The target was a type II toxin-antitoxin system HicB family antitoxin from Candidatus Aenigmatarchaeota archaeon, possibly one domain of the full protein. In type II systems, the antitoxin is a protein that neutralizes a partner toxin protein.

Target sequence: MIMQLTAIFKEEKEGGYSAYCSELGVASQGETVEEAKKNLIEACELYIESAKELGMIKDIKEELSTNSVLNGVISVSV

The binder was a nanobody, a single antibody domain that binds mainly through three loops, CDR1 to CDR3. Residues in both chains are numbered sequentially along the sequences shown.

Starting binder sequence: QVQLQESGGGLVQPGGSLRLSCAASGFTSSIKLYRWYRQAPGEEREFVAFIDKNSGNSNYADSVKGRFTISRDNGKNTLYLQMNSLKPEDTAVYFCVAGASRRDRSWGQGTQVTVSS

Folding the sequences together gives this model.
């Protein structure tokens, strides 16, 4: 089963990239965006497996379909 | 590979507290998620808690919610389990697990926790 999740990537000042999946609250990193994406996929899959084994989210697909993630840009005064 | 070593187990009275540690060494940069399991004699292994290494997002079995807290210190490559309000049914060997992926996991040797009056 293939599940679609959101990934947000941020370039770090010390080099490399951090990656975050807001739907699961899972983070990862890598030297490139491609590496960070691969690592985030593995971390998310491991998280989902662990959550299922713990019995906490048997219907992960149903829960995710009711908690959509939307992204937008805002302007603020500083 | 990752090597794991648990410590902090021991004998404690009901209502007492213990803090377990799990020191990770080797290729620790690959670790994405930590788990605690426990196993009492003659029983199947029980999943206790897990934590996403990078975000700190944590989850617990119902039997330990409110009493146990999983945490990690990524600077020390160490996983913790703070166990409060201990009960005789918490008596078990506790194992830490570090996962790099669904197919790549490392287990510690275990530390004994005994809760007895």
């Amino acid at each position: 089963m293939i599940m679609q999740l959101t990934a947000i990537f941020k370039e770090e000042k010390e080099g490399g990239y951090s990656a975050y999946c807001s739907e699961l609250g899972v983070a990862s990193q890598g030297e490139t965006v491609e590496e960070a994406k691969k690592n985030l996929i593995e971390a998310c899959e491991l998280y989902i497996e662990s959550a299922k084994e713990l019995g906490m989210i048997k219907d992960i697909k149903e829960e995710l379909s009711t908690n959509s993630v939307l992204n937008g840009v805002i302007s603020v005064s500083v | 590979q990752v090597q794991l070593q648990e410590s902090g187990g021991g004998l404690v009275q009901p209502g007492g507290s213990l803090r377990l540690s799990c020191a990770a060494s080797g290729f620790t940069s690959s670790i994405k998620l930590y788990r605690w399991y426990r196993q009492a004699p003659g029983e199947e292994r029980e999943f206790v808690a897990f934590i996403d290494k990078n975000s700190g997002n944590s989850n617990y079995a119902d039997s330990v919610k409110g009493r146990f807290t999983i945490s990690r210190d990524n600077g020390k490559n160490t996983l913790y389990l703070q166990m409060n309000s201990l009960k005789p049914e918490d008596t078990a060997v506790y194992f830490c697990v570090a996962g790099a992926s669904r197919r790549d996991r490392s287990w510690g040797q275990g530390t004994q926790v005994t809760v007895s009056s």

All structures and all effects on binding described here were computed by a structure prediction model; none was measured in the laboratory.

In its modelled pose, the starting design sat across target helical residues Asn39 to Leu54, the neighboring strand Gly25 to Gln29, and loop residue Met56. The helical surface offered acidic side chains (Glu42, Glu45, Glu49, Glu53) beside nonpolar ones. Binder CDR1 and CDR3 faced mostly this surface, with Lys32 paired to Glu42, Arg35 and Arg105 to Glu49, and Arg102 to Glu45. CDR2 reached the strand through Asp52, Asn54, Ser55 and Asn57, while Phe50 lay among Tyr47, Ser50, Ala51, Leu54 and Met56. Framework residues Tyr37 and Phe47 completed the contact near Glu53. At each step, substitutions were made on the best design so far, called the parent.

## Step 1: Phe50→Met

Binder Phe50, in CDR2, lay against target Tyr47, Ser50, Ala51, Leu54 and Met56. The substitution exchanged its aromatic ring for a flexible, nonpolar chain.

The Phe50→Met variant's predicted grip on the target was no tighter or looser than before, and the parent was retained. Met50 kept every contact except that with Met56. Elsewhere, Arg35 lost its salt bridge with Glu49, and Leu33 and Asn57 lost contact with Tyr47. Methionine probably sufficed because it is also large and nonpolar.

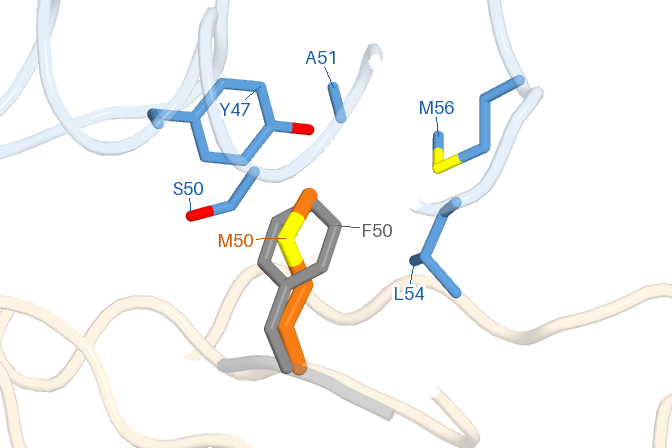
Binder Phe50→Met with target Tyr47, Ser50, Ala51, Leu54 and Met56; the old side chain is gray, the new one orange and the target's residues blue. The close-ups each come from a single predicted structure, whose polar contacts are dashed; the text follows the consensus of the predictions, so the two can differ.

## Step 2: Asn54→Phe + Arg102→Leu

In CDR2, Asn54 hydrogen-bonded to the backbone of target Ala27 and to Gln29. In CDR3, Arg102 formed a salt bridge with Glu45 and also touched Leu46 and Glu49.

Asn54→Phe + Arg102→Leu was predicted to bind more strongly than the parent, and both substitutions were carried forward. Phe54 lay against Ala27, Ser28 and Gln29, while Leu102 still touched Glu45, Leu46 and Glu49 without the salt bridge. Added nonpolar contact may have outweighed the lost polar bonds, but the pair did not show which substitution mattered.

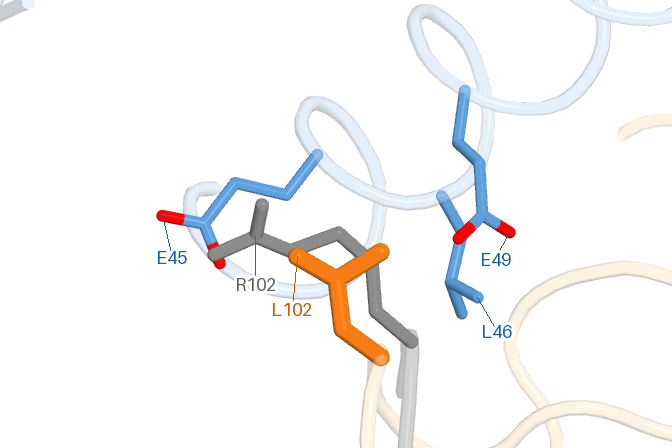
Binder Arg102→Leu with target Glu45, Leu46 and Glu49.

## Step 3: Ser55→Gly + Ser101→Arg

The side chain of Ser55, in CDR2, hydrogen-bonded to the backbone of target Gly25. Ser101, in CDR3, touched Glu42. The substitutions removed one side chain and put a long, positively charged one at the other position.

The predicted binding call for Ser55→Gly + Ser101→Arg was a loss, so the parent stayed. Gly55 made a hydrogen bond between its own backbone and that of Ala27. Arg101 had only marginal contact with Leu46, despite the acidic residues nearby. Phe54 gained contact with Asn39, Glu42 and Ala43, whereas Lys32 moved off Asn39, Ala43 and Leu46. The bulk and charge of Arg101 may have disturbed Lys32, though the pair left this unproven.

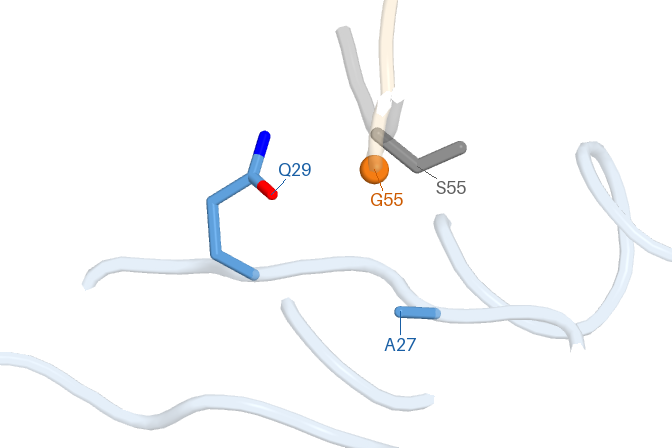
Binder Ser55→Gly with target Ala27 and Gln29, the old binder laid onto the new pose.

## Step 4: Arg35→Ser + Phe50→Tyr

In the parent, CDR1 residue Arg35 formed salt bridges with target Glu49 and Glu53 and a hydrogen bond to Ser50. Phe50 occupied its nonpolar surroundings between Tyr47 and Met56. The new residues were a short, uncharged serine and a tyrosine, which adds a hydroxyl to the ring.

Against the target, the Arg35→Ser + Phe50→Tyr variant was predicted to perform far worse than the parent, which remained in place. The model did not settle on a reliable placement, so no new contacts could be read. Serine cannot replace arginine's charge, a likely contributor, but the effect of Tyr50 was not separated from it.

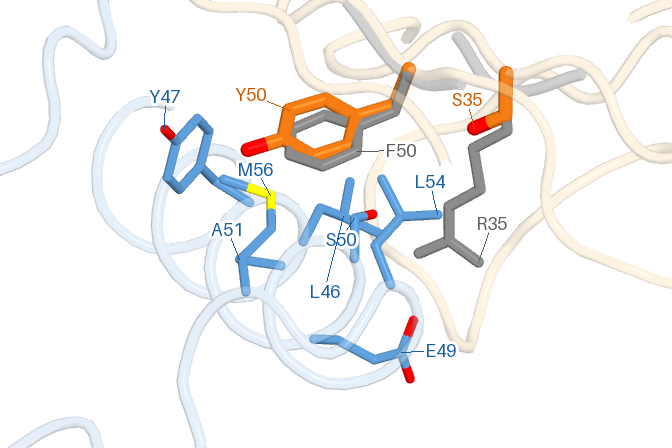
Binder Arg35→Ser and Phe50→Tyr with target Leu46, Tyr47, Glu49, Ser50, Ala51, Leu54 and Met56, the variant laid onto the earlier design's pose.

## Step 5: Arg35→Tyr + Asp52→Trp

Arg35 again began with its salt bridges to Glu49 and Glu53 and its bond to Ser50. Asp52, in CDR2, touched target Val26 and hydrogen-bonded to the backbone of Ala27. Both positions received large aromatic side chains.

Carrying Arg35→Tyr + Asp52→Trp, the complex with the target appeared far less stable than the parent in the prediction, and the parent was kept. The binder's position was too uncertain to assign contacts. Tyrosine lacks arginine's positive charge and tryptophan is much bulkier than aspartate; either change, or both, may have contributed.

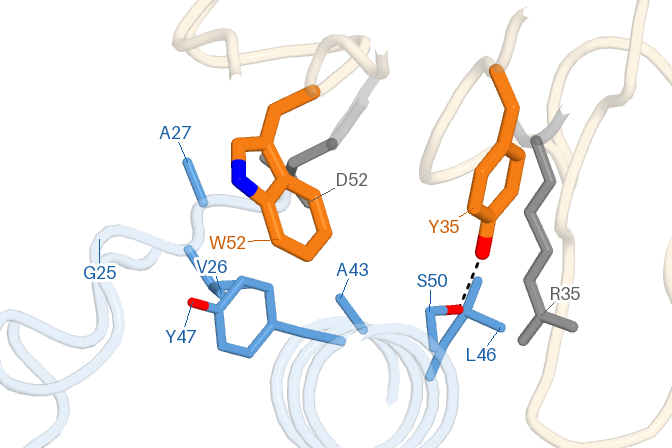
Binder Arg35→Tyr and Asp52→Trp with target Gly25, Val26, Ala27, Ala43, Leu46, Tyr47 and Ser50.

## Step 6: Ser55→Gly + Asn59→Ala

Ser55 bonded to the backbone of Gly25, as before. Asn59, at the far end of CDR2, hydrogen-bonded to target Tyr47 and touched Met56. Both substitutions shortened the side chain.

From what the model said, Ser55→Gly + Asn59→Ala likely had no effect on binding, and the parent was unchanged. Gly55 made only slight contact with Ala27, while Ala59 kept its contact with Met56 but lost the bond to Tyr47. These polar bonds probably contributed little to the predicted binding. The result also suggested that Ser55→Gly need not be costly in itself.

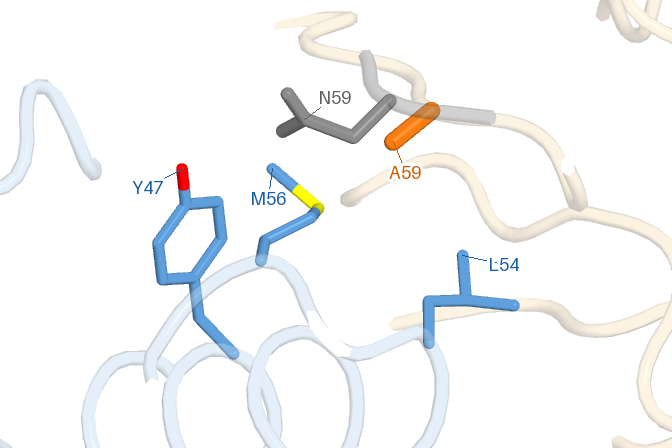
Binder Asn59→Ala with target Tyr47, Leu54 and Met56.

## Step 7: Asn57→Phe + Ser101→Gln

Asn57, in CDR2, hydrogen-bonded to the backbone of target Leu24 and to Tyr47. Ser101 touched Glu42 from CDR3. The substitutions placed an aromatic ring at the first position and a longer polar chain at the second.

The Asn57→Phe + Ser101→Gln variant's predicted grip on the target was much looser than before, so the parent was not replaced. No dependable arrangement of the complex emerged. Phenylalanine's side chain cannot make asparagine's hydrogen bonds, which may have contributed, but the role of Gln101 remained unknown.

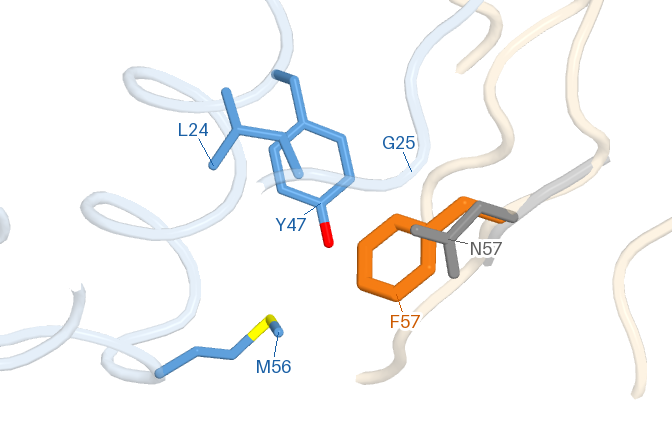
Binder Asn57→Phe with target Leu24, Gly25, Tyr47 and Met56, the variant laid onto the earlier design's pose.

## Step 8: Asp52→Asn

Asp52 touched target Val26 and bonded to the backbone of Ala27. Asparagine is similar in size but carries no charge.

Asp52→Asn was predicted to bind as strongly as the parent, which was kept. Asn52 reproduced both contacts, and neighboring Ser55 additionally touched Val26. The negative charge at position 52 therefore appeared dispensable, probably because asparagine could still hydrogen-bond there.

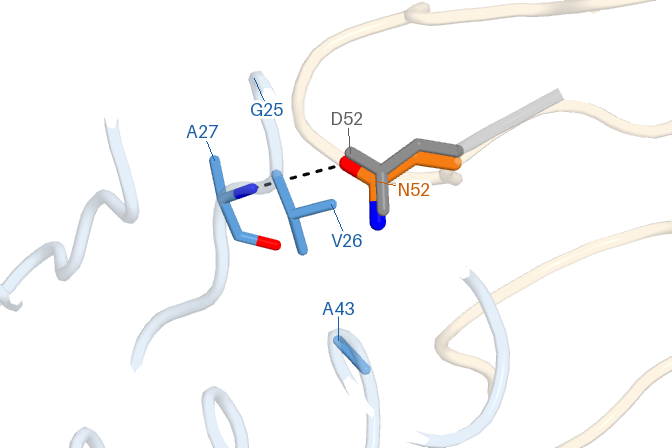
Binder Asp52→Asn with target Gly25, Val26, Ala27 and Ala43.

## Step 9: Leu33→Glu

Leu33, in CDR1, lay against target Leu46 and Tyr47. The substitution replaced this nonpolar side chain with an acidic one.

The predicted binding call for Leu33→Glu was a gain, and Glu33 entered the parent. Its side chain still touched Leu46 and now hydrogen-bonded to the backbone of Tyr47 and to Ser50. Phe54 also gained contact with Ser18. The new polar bonds probably explained the improvement, despite the acidic residues elsewhere on this surface.

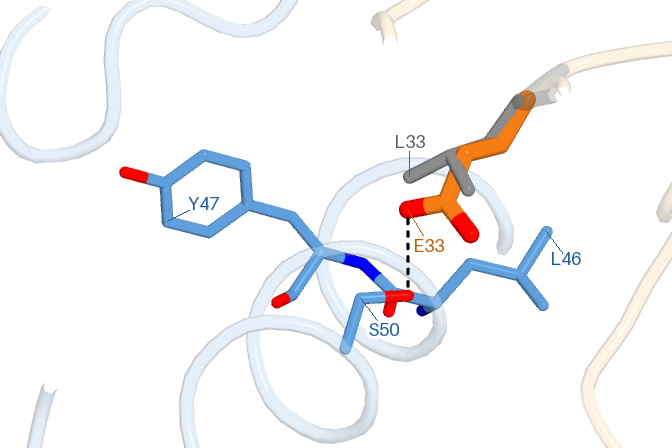
Binder Leu33→Glu with target Leu46, Tyr47 and Ser50.

## Step 10: Phe50→Ser + Ser55→Tyr

Phe50 still lay among Tyr47, Ser50, Ala51, Leu54 and Met56, and Ser55 still bonded to the backbone of Gly25. The substitutions put a small polar residue at the first position and a large aromatic one at the second.

Against the target, the Phe50→Ser + Ser55→Tyr variant was predicted to perform far worse than the parent, which was retained. The modelled pose was too unsure to support any contacts. Serine could not supply the nonpolar bulk of Phe50, a plausible cause, although Tyr55 may also have interfered.

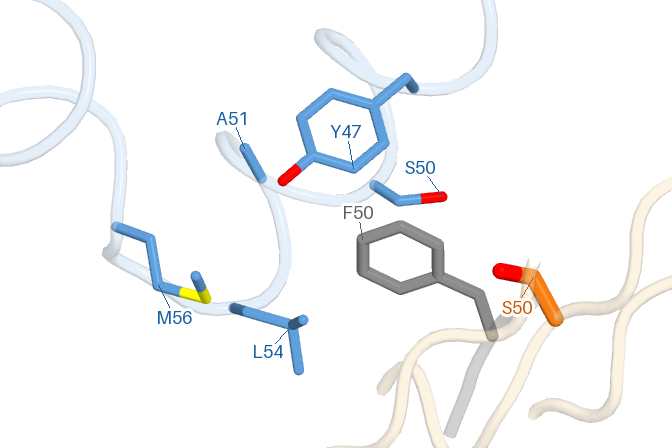
Binder Phe50→Ser with target Tyr47, Ser50, Ala51, Leu54 and Met56.

## Step 11: Phe54→Tyr

Phe54 lay against target Ser18, Ala27, Ser28 and Gln29. Tyrosine kept the aromatic ring and added a hydroxyl.

Carrying Phe54→Tyr, the complex with the target appeared as stable as the parent in the prediction, and Phe54 was kept. Tyr54 retained contact with Ala27, Ser28 and Gln29 but not Ser18. The shared aromatic ring probably accounted for the similar result; the hydroxyl brought no new hydrogen bond.

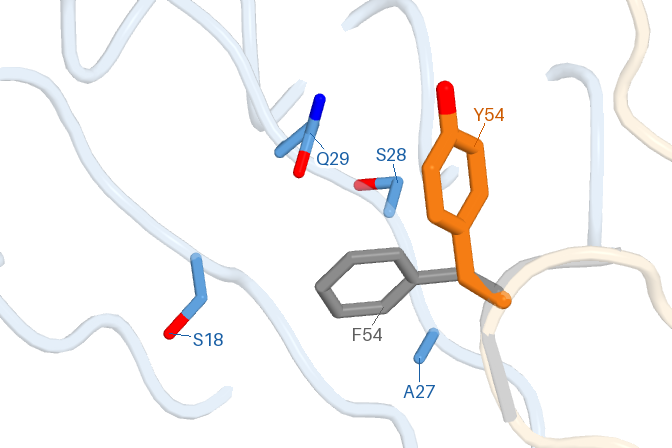
Binder Phe54→Tyr with target Ser18, Ala27, Ser28 and Gln29.

## Step 12: Phe50→Val + Arg105→Phe

Phe50 held its broad contact from Tyr47 to Met56, while Arg105, in CDR3, formed a salt bridge with target Glu49. The first substitution shortened a nonpolar side chain; the second replaced a positive charge with an aromatic ring.

From what the model said, Phe50→Val + Arg105→Phe likely diminished binding by a large margin, and neither was adopted. Val50 touched only Ser50, and Phe105 touched Leu46 in place of the salt bridge. Glu33 lost both hydrogen bonds, and Arg35 lost its bond to Ser50. Lost bulk at 50 and lost charge at 105 were both plausible causes, not separable here.

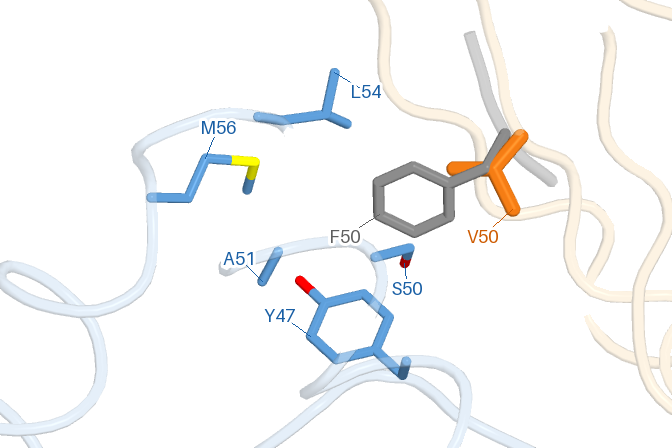
Binder Phe50→Val with target Tyr47, Ser50, Ala51, Leu54 and Met56.

## Step 13: Asp52→Tyr + Phe54→Leu

Asp52 touched Val26 and bonded to the backbone of Ala27; Phe54 lay against Ser18, Ala27, Ser28 and Gln29. The substitutions brought a large aromatic residue to position 52 and removed the ring at 54.

The Asp52→Tyr + Phe54→Leu variant's predicted grip on the target was far looser than before, and the parent stayed. Tyr52 nevertheless touched Val26, Ala43, Leu46 and Tyr47 and bonded to the backbones of Ala43 and Tyr47. Leu54 lost only Ser18, while Glu33 lost its bond to the Tyr47 backbone and Phe50 its contact with Ala51. The bulk of Tyr52 may have displaced these neighbors, but the contacts did not explain so large a loss.

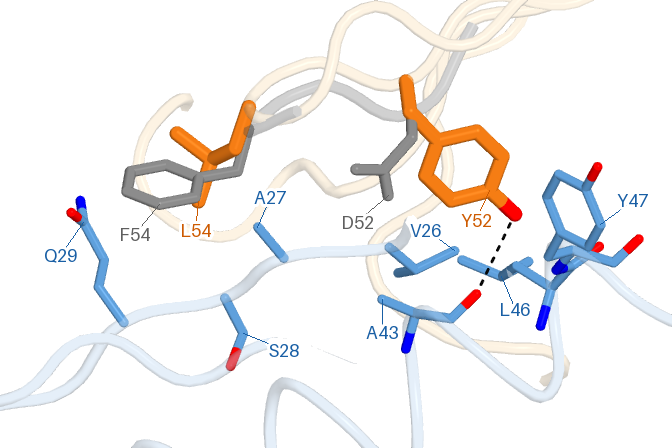
Binder Asp52→Tyr and Phe54→Leu with target Val26, Ala27, Ser28, Gln29, Ala43, Leu46 and Tyr47.

## Step 14: Asp52→Gly + Arg105→Lys

Asp52 again began with its contact to Val26 and bond to the Ala27 backbone, and Arg105 with its salt bridge to Glu49. Glycine removed the first side chain; lysine preserved the positive charge of the second.

Asp52→Gly + Arg105→Lys was predicted to bind more strongly than the parent, and both substitutions were carried forward. Gly52 made no lasting contact with the target, while Lys105 kept the salt bridge with Glu49. Arg35 lost its salt bridge with Glu53, Phe54 its contact with Ser18, and Asn57 its bond to the Leu24 backbone. The contacts therefore did not explain the gain, nor did the pair show which substitution produced it.

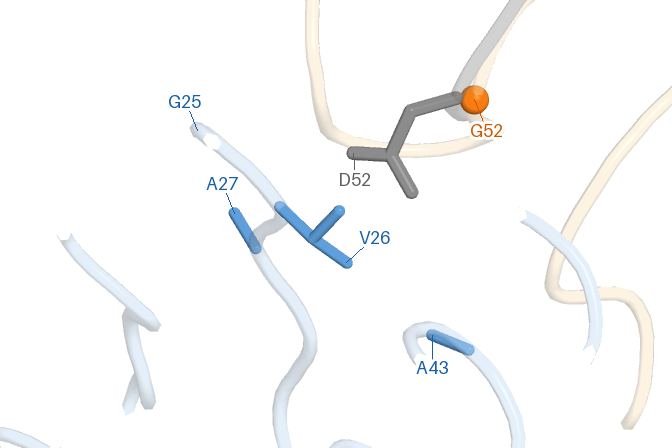
Binder Asp52→Gly with target Gly25, Val26, Ala27 and Ala43.

## Step 15: Glu33→Ile

Glu33 touched target Leu46 and hydrogen-bonded to the backbone of Tyr47 and to Ser50. Isoleucine offered a nonpolar side chain instead.

The predicted binding call for Glu33→Ile was a loss, and Glu33 was kept. Ile33 touched Leu46 but made neither hydrogen bond. The likely reason was that a nonpolar side chain cannot replace those polar interactions.

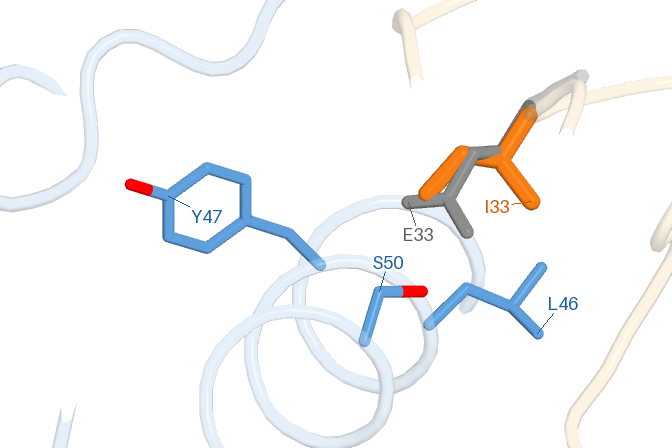
Binder Glu33→Ile with target Leu46, Tyr47 and Ser50.

## Step 16: Leu102→Ile

Leu102, in CDR3, lay against target Glu45, Leu46 and Glu49. Isoleucine has the same size and nonpolar character, with a different branching pattern.

Against the target, the Leu102→Ile variant was predicted to perform on par with the parent, which was retained. Ile102 touched the same three residues, so the similarity of the two side chains probably explained the result.

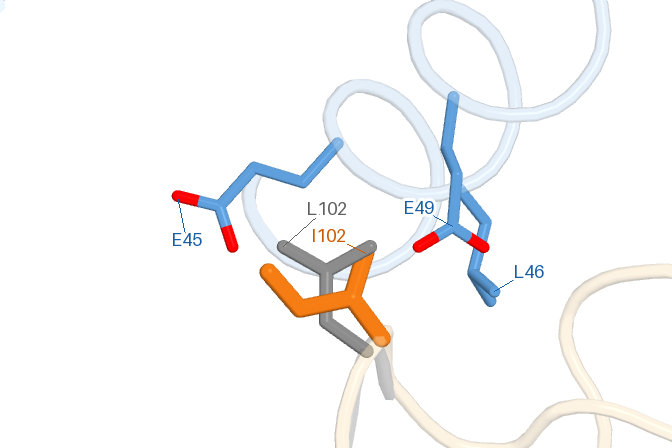
Binder Leu102→Ile with target Glu45, Leu46 and Glu49.

## Step 17: Glu33→Ala + Asn59→Ile

Glu33 had its contact with Leu46 and its bonds to the Tyr47 backbone and Ser50. Asn59 now touched only Met56. The substitutions removed a polar group at 33 and added nonpolar bulk at 59.

Carrying Glu33→Ala + Asn59→Ile, the complex with the target appeared far less stable than the parent in the prediction, and the parent was kept. Ala33 touched only Leu46. Ile59 reached Tyr47, Ser50, Ala51 and Met56, while Phe50 lost Ala51, Leu54 and Met56 and gained Leu46. Asn57 regained its bond to the Leu24 backbone. Loss of Glu33's polar bonds and crowding of Phe50 by Ile59 may both have contributed.

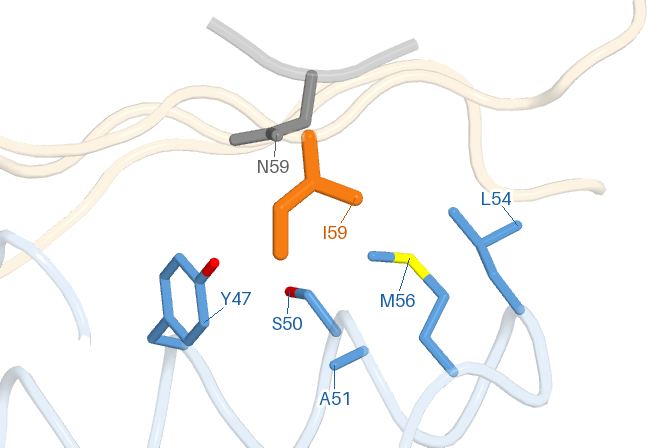
Binder Asn59→Ile with target Tyr47, Ser50, Ala51, Leu54 and Met56.

## Step 18: Asn57→Trp

In the parent, Asn57 made only faint contact with target Gly25. Tryptophan introduced a far larger aromatic side chain.

From what the model said, Asn57→Trp likely diminished binding, and Asn57 remained. Trp57 touched Gly25 and hydrogen-bonded to the backbones of Leu24 and Gly25. However, Tyr37 lost its contact and hydrogen bond with Glu53, and Phe50 lost Ala51. The bulk of Trp57 may have cost more in neighboring contacts than it gained at the strand.

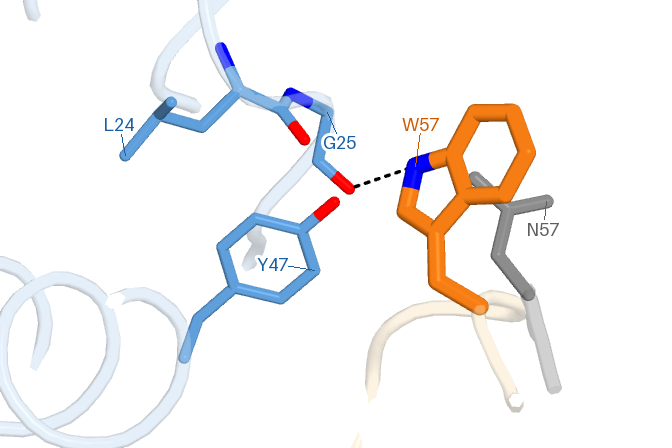
Binder Asn57→Trp with target Leu24, Gly25 and Tyr47.

## The final design and what the target favored

The best design overall was the parent established at step 14, carrying Leu33→Glu, Asp52→Gly, Asn54→Phe, Arg102→Leu and Arg105→Lys. It was predicted to bind far more strongly than the starting design, with a confidently modelled interface.

Final binder sequence: QVQLQESGGGLVQPGGSLRLSCAASGFTSSIKEYRWYRQAPGEEREFVAFIGKFSGNSNYADSVKGRFTISRDNGKNTLYLQMNSLKPEDTAVYFCVAGASLRDKSWGQGTQVTVSS

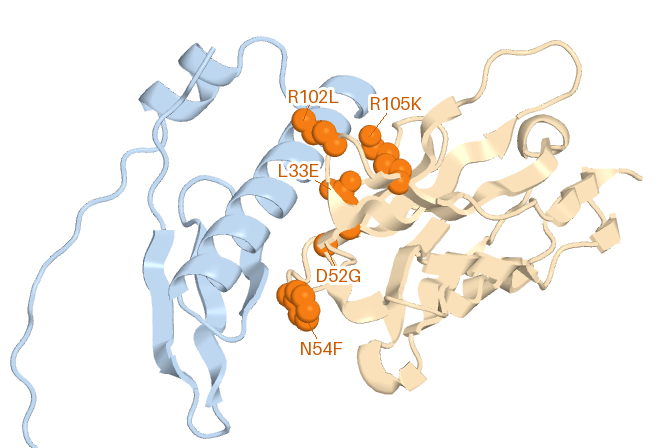
The whole final complex, with the target pale blue, the binder pale orange, and the side chains that differ from the start shown as orange spheres.

The predictions favored a binder that combined nonpolar contact with well-placed polar and charged groups. Position 50 favored a large, nonpolar side chain: phenylalanine and methionine performed alike, while the valine, serine and tyrosine variants all fared far worse, each alongside a second substitution. Position 54 accepted phenylalanine or tyrosine against the strand, and position 102 accepted leucine or isoleucine against the helical surface.

At position 33, glutamate was favored over both leucine and isoleucine, consistent with its bonds to the Tyr47 backbone and Ser50. Positive charge suited positions 35 and 105, which faced Glu49, although every loss of that charge was tested in a pair. Lys32 paired with Glu42 throughout the parent designs but was never varied.

Position 52 tolerated asparagine and, together with Arg105→Lys, glycine; both variants with large aromatic residues there did far worse, again in pairs. Bulk was also best avoided at position 57, where tryptophan alone was unfavorable. Small residues were tolerated at 55 and 59, whereas larger ones appeared only in losing pairs. Serine at 101 was the cautious choice, since arginine and glutamine were tried only in combinations that weakened predicted binding. Overall, the predictions favored keeping Phe50 and its neighbors in place over adding new contacts that displaced them.